# Side-chain replacements in a minibinder against a RelE/ParE family toxin

The target is a type II toxin-antitoxin system RelE/ParE family toxin from Nitrososphaerota.

Target sequence: MNEVKGGLKFMRFFGSLQKSDRFYKEIDSIPETVRDNPQIGDRIQYERIPKCYIAVYGIPNLFRVELSRGWRLVYSLTGKQDQKTIYILEIFDHKDYERRFRY

Starting binder sequence: DIEEIEKELEDLIDFLEDFLDFFDEFIEQYKENGNSKYSESYFSKLRKFLKEAYKEAQRLLERIKKEKQ

The two are predicted to dock like this:
Amino acid sequence: MNEVKGGLKFMRFFGSLQKSDRFYKEIDSIPETVRDNPQIGDRIQYERIPKCYIAVYGIPNLFRVELSRGWRLVYSLTGKQDQKTIYILEIFDHKDYERRFRY
Amino acid sequence: DIEEIEKELEDLIDFLEDFLDFFDEFIEQYKENGNSKYSESYFSKLRKFLKEAYKEAQRLLERIKKEKQ
């Protein structure tokens, strides 16, 4: 079975949301969705991955999921074919996403 | 080439800003990997050093921008 972990920045953001918020429900569904279908996100080319992600997490890849209102969520995949670990790193609005990726 | 140096310095400043923003995560990943070689004191000094490097890089960039005017 695949495993999903959340990084500190993601967990802090998610923990700040009210459970009655419609956005909370959208985000809350993401861990199960990516666990069941790790390929749902768009792959980001390795040379485009923010260097801080590599320096801190040592990730081999990065995927992006588009959410409502231009928000983005990014995660990494590691492990074997039927025992993948999905590591959700960040979730940000359009502006913060562009800042992190230096667009 | 002064413009290339300016760009490289901007890239360095951006990296340092981002890495400092992720420094707690860096420490946590170090500990989760079972490493214990470096103490909390060491990481505190490293964070301080990187903050000073960030500030000095910003000062150098500002000097370069003035000399271009």
């Amino acid at each position: 079975m695949n495993e999903v972990k959340g990084g500190l920045k993601f967990m802090r953001f998610f923990g700040s949301l009210q459970k009655s918020d419609r956005f909370y429900k959208e985000i809350d569904s993401i861990p199960e969705t990516v666990r069941d279908n790790p390929q749902i996100g768009d792959r980001i080319q390795y040379e485009r991955i923010p260097k801080c992600y590599i320096a801190v997490y040592g990730i081999p890849n990065l995927f992006r999921v588009e959410l409502s209102r231009g928000w983005r969520l990014v995660y990494s995949l590691t492990g074997k074919q039927d025992q993948k670990t999905i590591y959700i790193l960040e979730i940000f609005d359009h502006k913060d996403y562009e800042r992190r990726f230096r667009y | 080439d002064i413009e290339e140096i300016e760009k490289e310095l901007e890239d360095l400043i951006d990296f340092l800003e981002d890495f400092l923003d992720f420094f707690d995560e860096f420490i946590e990943q170090y500990k989760e990997n079972g490493n214990s070689k470096y103490s909390e004191s060491y990481f505190s000094k490293l964070r301080k050093f990187l903050k000073e490097a960030y500030k000095e890089a910003q000062r150098l960039l500002e000097r370069i921008k003035k000399e271009k005017q």

All structures and binding outcomes described here are computed predictions, and none comes from an experiment.

## The contacts with target Arg99 and Arg102

Step 1 changes glutamate 17 of the binder to glutamine, and the variant scores below the starting sequence. Glu17, on the first helix, forms a salt bridge with target Arg99. Glutamine keeps the size but removes the charge, which may be the cause, although the variant cannot be placed reliably on the target. Glu17 stays.

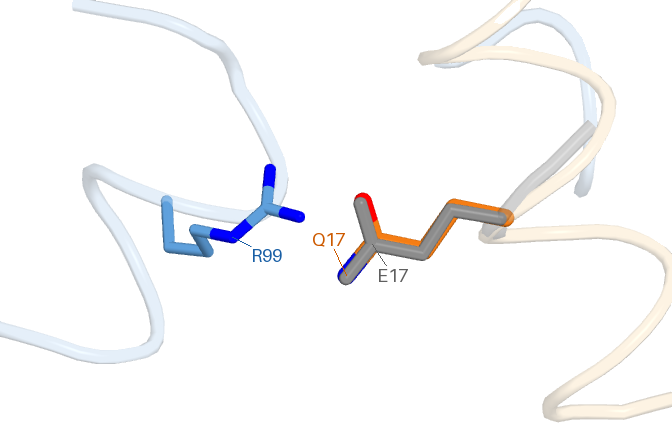
Glutamate 17 to glutamine, overlaid on the earlier pose near target Arg99, with the old side chain gray, the new one orange and target residues blue. Throughout, dashed lines are the polar contacts of just the one model drawn; the text counts only contacts that most of the models share.

In step 2, aspartate 14 to tyrosine, computed binding goes up. Asp14 lies against target Arg102, forming a salt bridge and a backbone hydrogen bond. Tyr14 gives up the salt bridge but retains the other interactions, and its ring plausibly offers the flat guanidinium group a broader surface. This variant becomes the parent sequence, the best design so far and the basis for subsequent replacements.

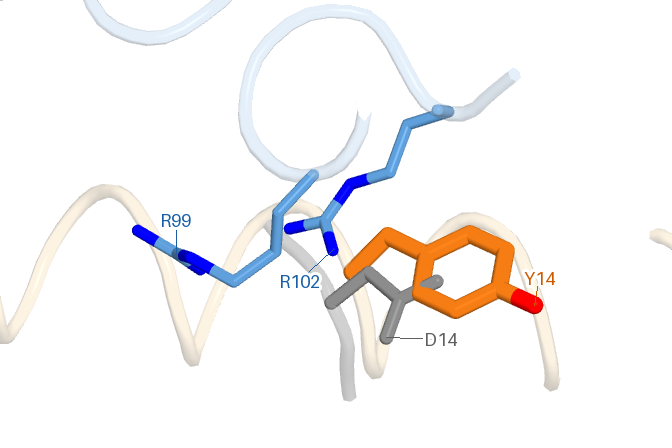
Aspartate 14 to tyrosine, beside target Arg99 and Arg102.

## The middle of the first helix

Step 3, glutamate 25 to aspartate, leaves computed binding essentially unchanged. Both acids contact target Leu8, Lys9 and Tyr57 and pair with the charge of Lys9. The shorter one adds a hydrogen bond to Tyr57, but binder Phe15 loses contact with target Lys51 and Ala55, and binder Asp18 loses its salt bridge to Arg102. These and other shifts may cancel out, and the parent sequence is kept.

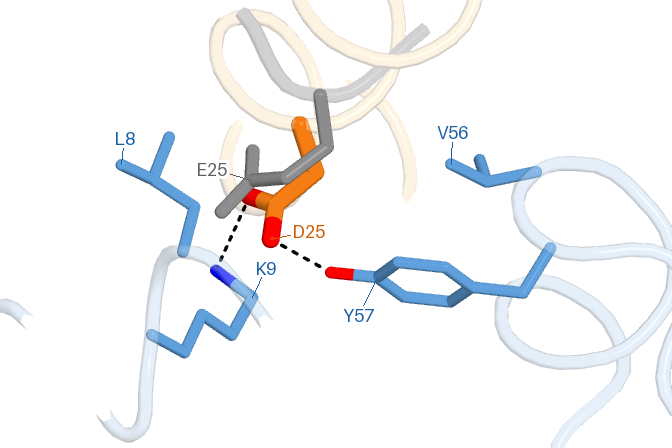
Glutamate 25 to aspartate, with target Leu8, Lys9, Val56 and Tyr57.

Step 4 changes phenylalanine 22 to methionine and scores above the parent sequence. Phe22 sits among target Lys9, Cys52, Tyr53, Tyr57, Glu90 and Arg100. Met22 keeps Cys52, Tyr53 and Arg100 and reaches Val56, while binder Phe15 and Phe19 meet Cys52 and binder Asp24 gains a salt bridge to Arg12. A slimmer nonpolar side chain may let the helix seat better, and Met22 is carried forward.

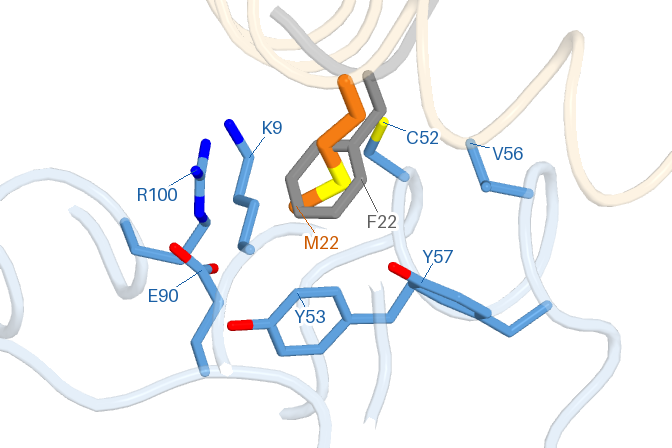
Phenylalanine 22 to methionine, among target residues including Cys52, Tyr53, Val56 and Arg100.

Step 5 combines methionine 22 to leucine with glutamate 25 to aspartate, and computed binding goes up. Leu22 preserves the contacts of methionine and adds target Lys9. Asp25 loses the salt bridge to Lys9 but keeps the hydrogen bond to its backbone, and adds hydrogen bonds to Tyr57 and the backbone of Leu8. Aspartate made little difference alongside Phe22, but leucine is not tested alone, so the gain belongs to the pair. Both enter the parent sequence.

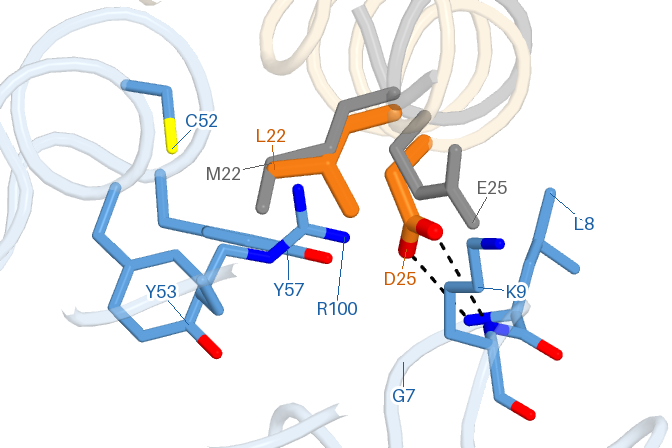
Methionine 22 to leucine and glutamate 25 to aspartate, with target Leu8, Lys9, Cys52, Tyr53, Tyr57 and Arg100.

With isoleucine 27 to valine in step 6, the design scores far below the parent sequence. Neither residue touches the target consistently. Elsewhere, binder Asp24 loses its salt bridge to Arg12 and Glu17 loses its salt bridge, by now with Arg102, while Asp25 gains one to Lys9. The smaller side chain may support the binder's fold less well, but the contacts do not establish a cause. Ile27 stays.

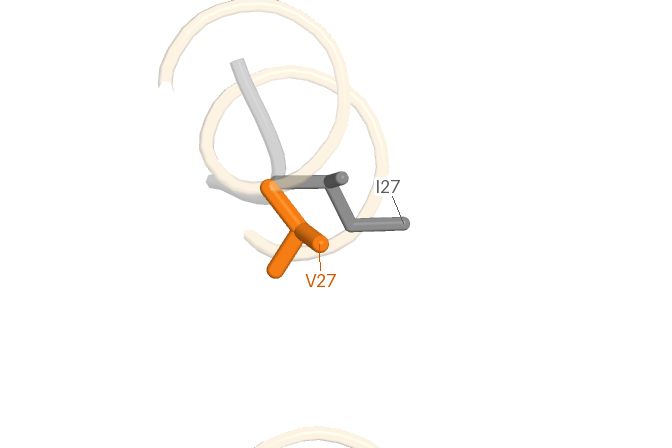
Isoleucine 27 to valine, with no target residue near enough to draw.

Step 7 lengthens aspartate 24 to glutamate, and computed binding goes down sharply. Asp24 rests against target Arg12 in a salt bridge, whereas Glu24 finds no lasting partner despite having the same charge. Neighbouring Asp25 also loses its hydrogen bonds to the backbone of target Leu8 and Lys9, so the effect may extend along this turn of the helix. The replacement is dropped.

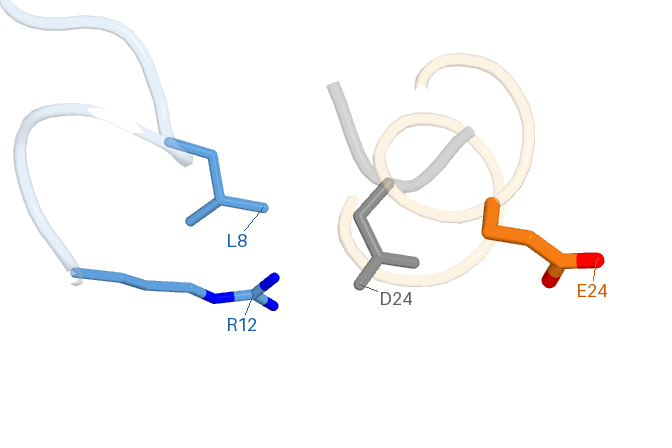
Aspartate 24 to glutamate, near target Leu8 and Arg12.

## The edge at target Tyr57 and Tyr87

The variant in step 8, glutamine 29 to valine, scores above the parent sequence. Gln29 touches target Tyr57 and hydrogen bonds to Tyr87. Val29 keeps only the Tyr57 contact, and binder Asp25 settles against Lys9. A compact nonpolar group against the ring appears to be worth more than the exposed hydrogen bond, and Val29 is carried forward.

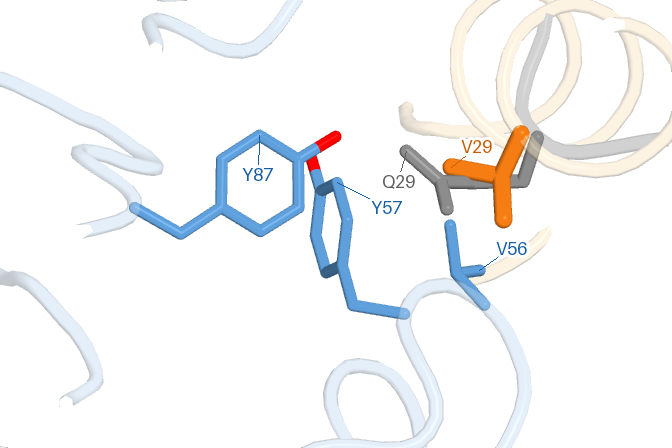
Glutamine 29 to valine, beside target Val56, Tyr57 and Tyr87.

In step 9, valine 29 to phenylalanine, computed binding goes down. The ring reaches target Tyr87 as well as Tyr57, but binder Asp25 loses its side-chain contact with Lys9. Glutamine and phenylalanine both reach Tyr87 and both score below valine, which suggests that a close fit matters more than reach. Val29 remains.

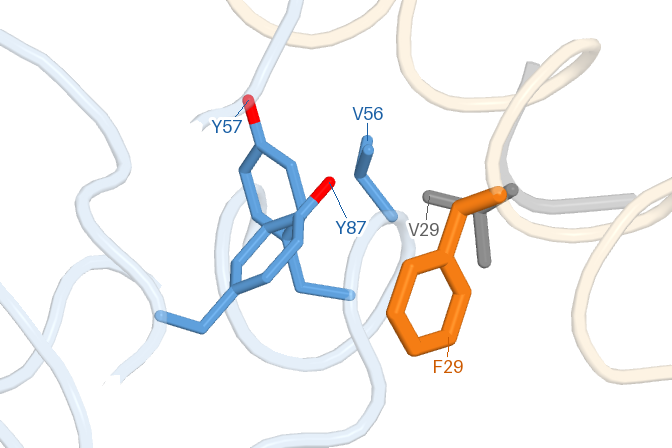
Valine 29 to phenylalanine, beside target Val56, Tyr57 and Tyr87.

## The periphery and the second helix

Step 10 exchanges lysine 31 for arginine and scores about level with the parent sequence. Both side chains are positive, and neither engages the target steadily from this late position in the first helix. Lys31 is retained.

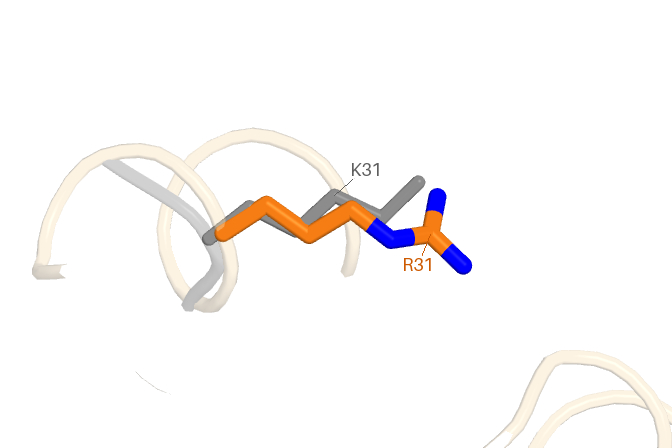
Lysine 31 to arginine, with no target residue within drawing range.

Step 11 pairs serine 41 to glutamate with leucine 50 to valine, and computed binding hardly moves. Both positions lie on the second helix and make no stable target contact before or after. Binder Phe19 loses contact with target Ala55 at no evident net cost. Neither replacement is kept.

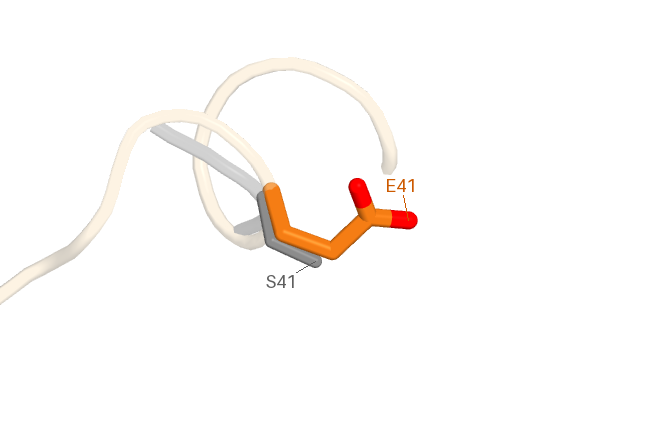
Serine 41 to glutamate, with no target residue close enough to show.

For aspartate 24 to proline in step 12, computed binding is again about the same. The salt bridge to target Arg12 disappears, and Pro24 only grazes Leu8 and Arg12. The tolerance is surprising, since proline usually strains a helix. It also suggests that the salt bridge is dispensable, so its loss alone is unlikely to explain the large drop with glutamate in step 7. Asp24 stays.

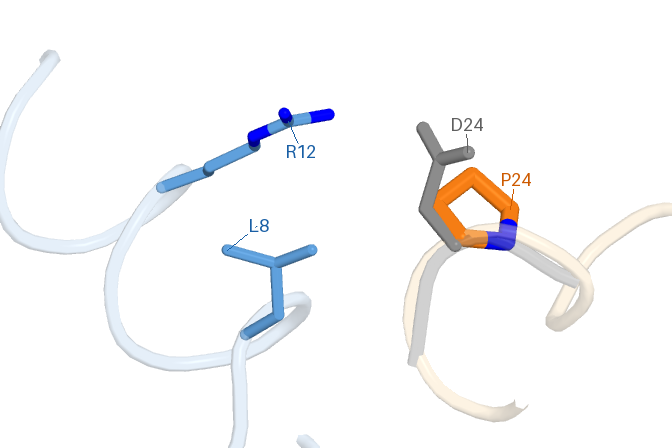
Aspartate 24 to proline, near target Leu8 and Arg12.

Step 13, glutamate 10 to arginine, scores on a par with the parent sequence. This position precedes the binding stretch of the first helix, and neither side chain holds a target contact, which probably explains why reversing the charge is tolerated. Glu10 is kept.

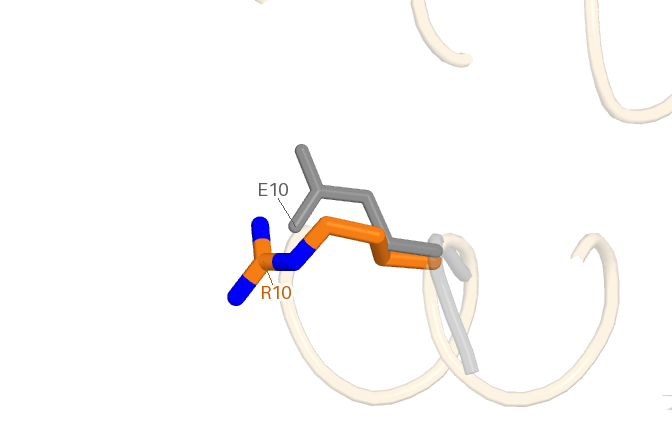
Glutamate 10 to arginine, with no target residue near enough to appear.

Changing glutamate 67 to alanine in step 14 makes no appreciable difference to computed binding. The site is near the end of the second helix and has no regular partner on the target with either residue. The parent sequence stands.

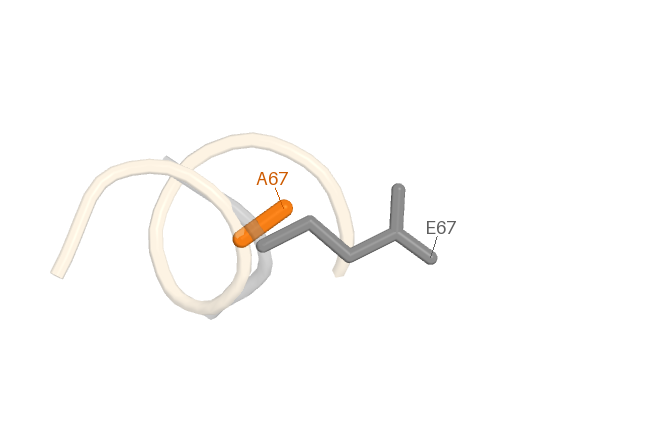
Glutamate 67 to alanine, with no target residue in drawing range.

## The surface around target Cys52

In step 15, leucine 22 to glutamine, the design scores far below the parent sequence. Leu22 nestles against target Cys52, Tyr53 and Val56, flanked by Lys9 and Arg100. The variant has no dependable placement, so its contacts are unknown. Burying a polar amide where phenylalanine, methionine and leucine all fit is likely to be costly. Leu22 remains.

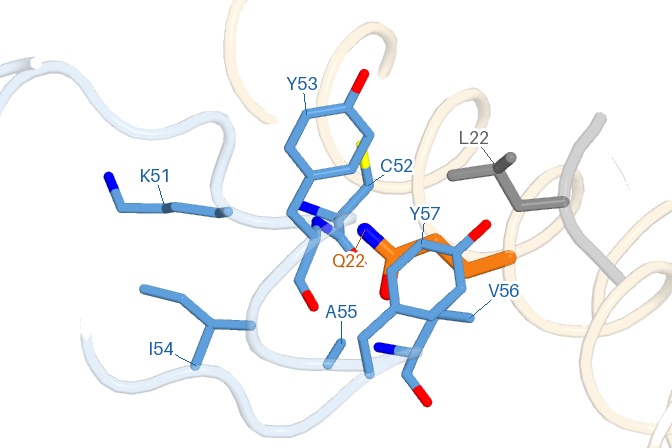
Leucine 22 to glutamine, overlaid on the earlier pose beside target residues including Cys52, Tyr53, Val56 and Tyr57.

Step 16 changes aspartate 18 to valine, and computed binding goes down. Both residues touch target Cys52 and Arg100, but only aspartate forms salt bridges with Arg100 and Arg102. Binder Glu17 also loses its salt bridge to Arg102, and Tyr14 shifts its hydrogen bond from Arg102 to the backbone of Arg100. A new pairing of binder Asp11 with Arg102 apparently fails to compensate, and Asp18 is retained.

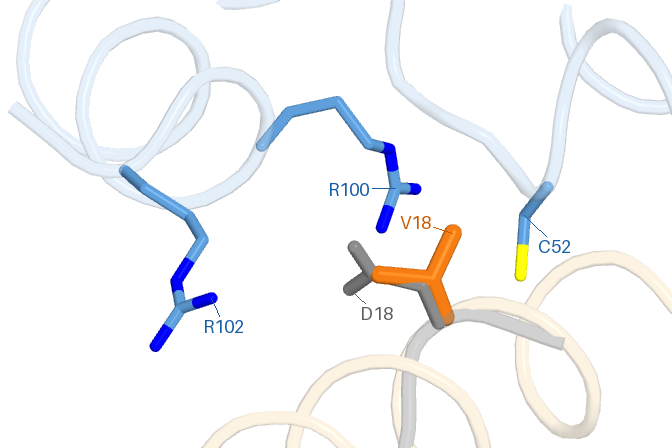
Aspartate 18 to valine, with target Cys52, Arg100 and Arg102.

## The binding face as a whole

The best design is the one from step 8, carrying Tyr14, Leu22, Asp25 and Val29. It scores far above the starting sequence, and its interface is predicted with confidence.

Final binder sequence: DIEEIEKELEDLIYFLEDFLDLFDDFIEVYKENGNSKYSESYFSKLRKFLKEAYKEAQRLLERIKKEKQ

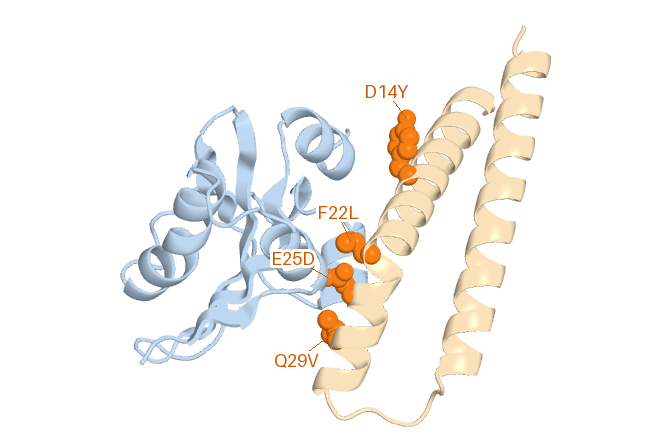
The final complex, with the target pale blue, the binder pale orange and the side chains that differ from the start as orange spheres.

The predictions favor a helix that presents a nonpolar stripe bordered by acids. At its centre, binder position 22 needs a hydrophobic side chain against target Cys52, Tyr53 and Val56: methionine is preferred to phenylalanine, and leucine with Asp25 scores higher still. Binder Phe15, Phe19 and Phe26, which were not varied, extend the stripe over target Lys51, Cys52, Ala55 and Val56. At position 29, a compact valine suits target Tyr57.

Along the border, the predictions favor acids at binder positions 17 and 18, facing the target's arginines, and tyrosine at 14 against Arg102. Binder Asp21 bridges target Lys9 and Arg100, although it lies near the like charge of Glu90. Asp25 hydrogen bonds to target Tyr57 and the backbone of Leu8 and Lys9.

The replacements to avoid, by these predictions, are glutamine at 22, loss of the charge at 17 or 18, phenylalanine at 29, glutamate at 24 and valine at 27, even though position 27 makes no lasting target contact. The replacements tried at 10, 31, 41, 50 and 67 leave computed binding about where it was.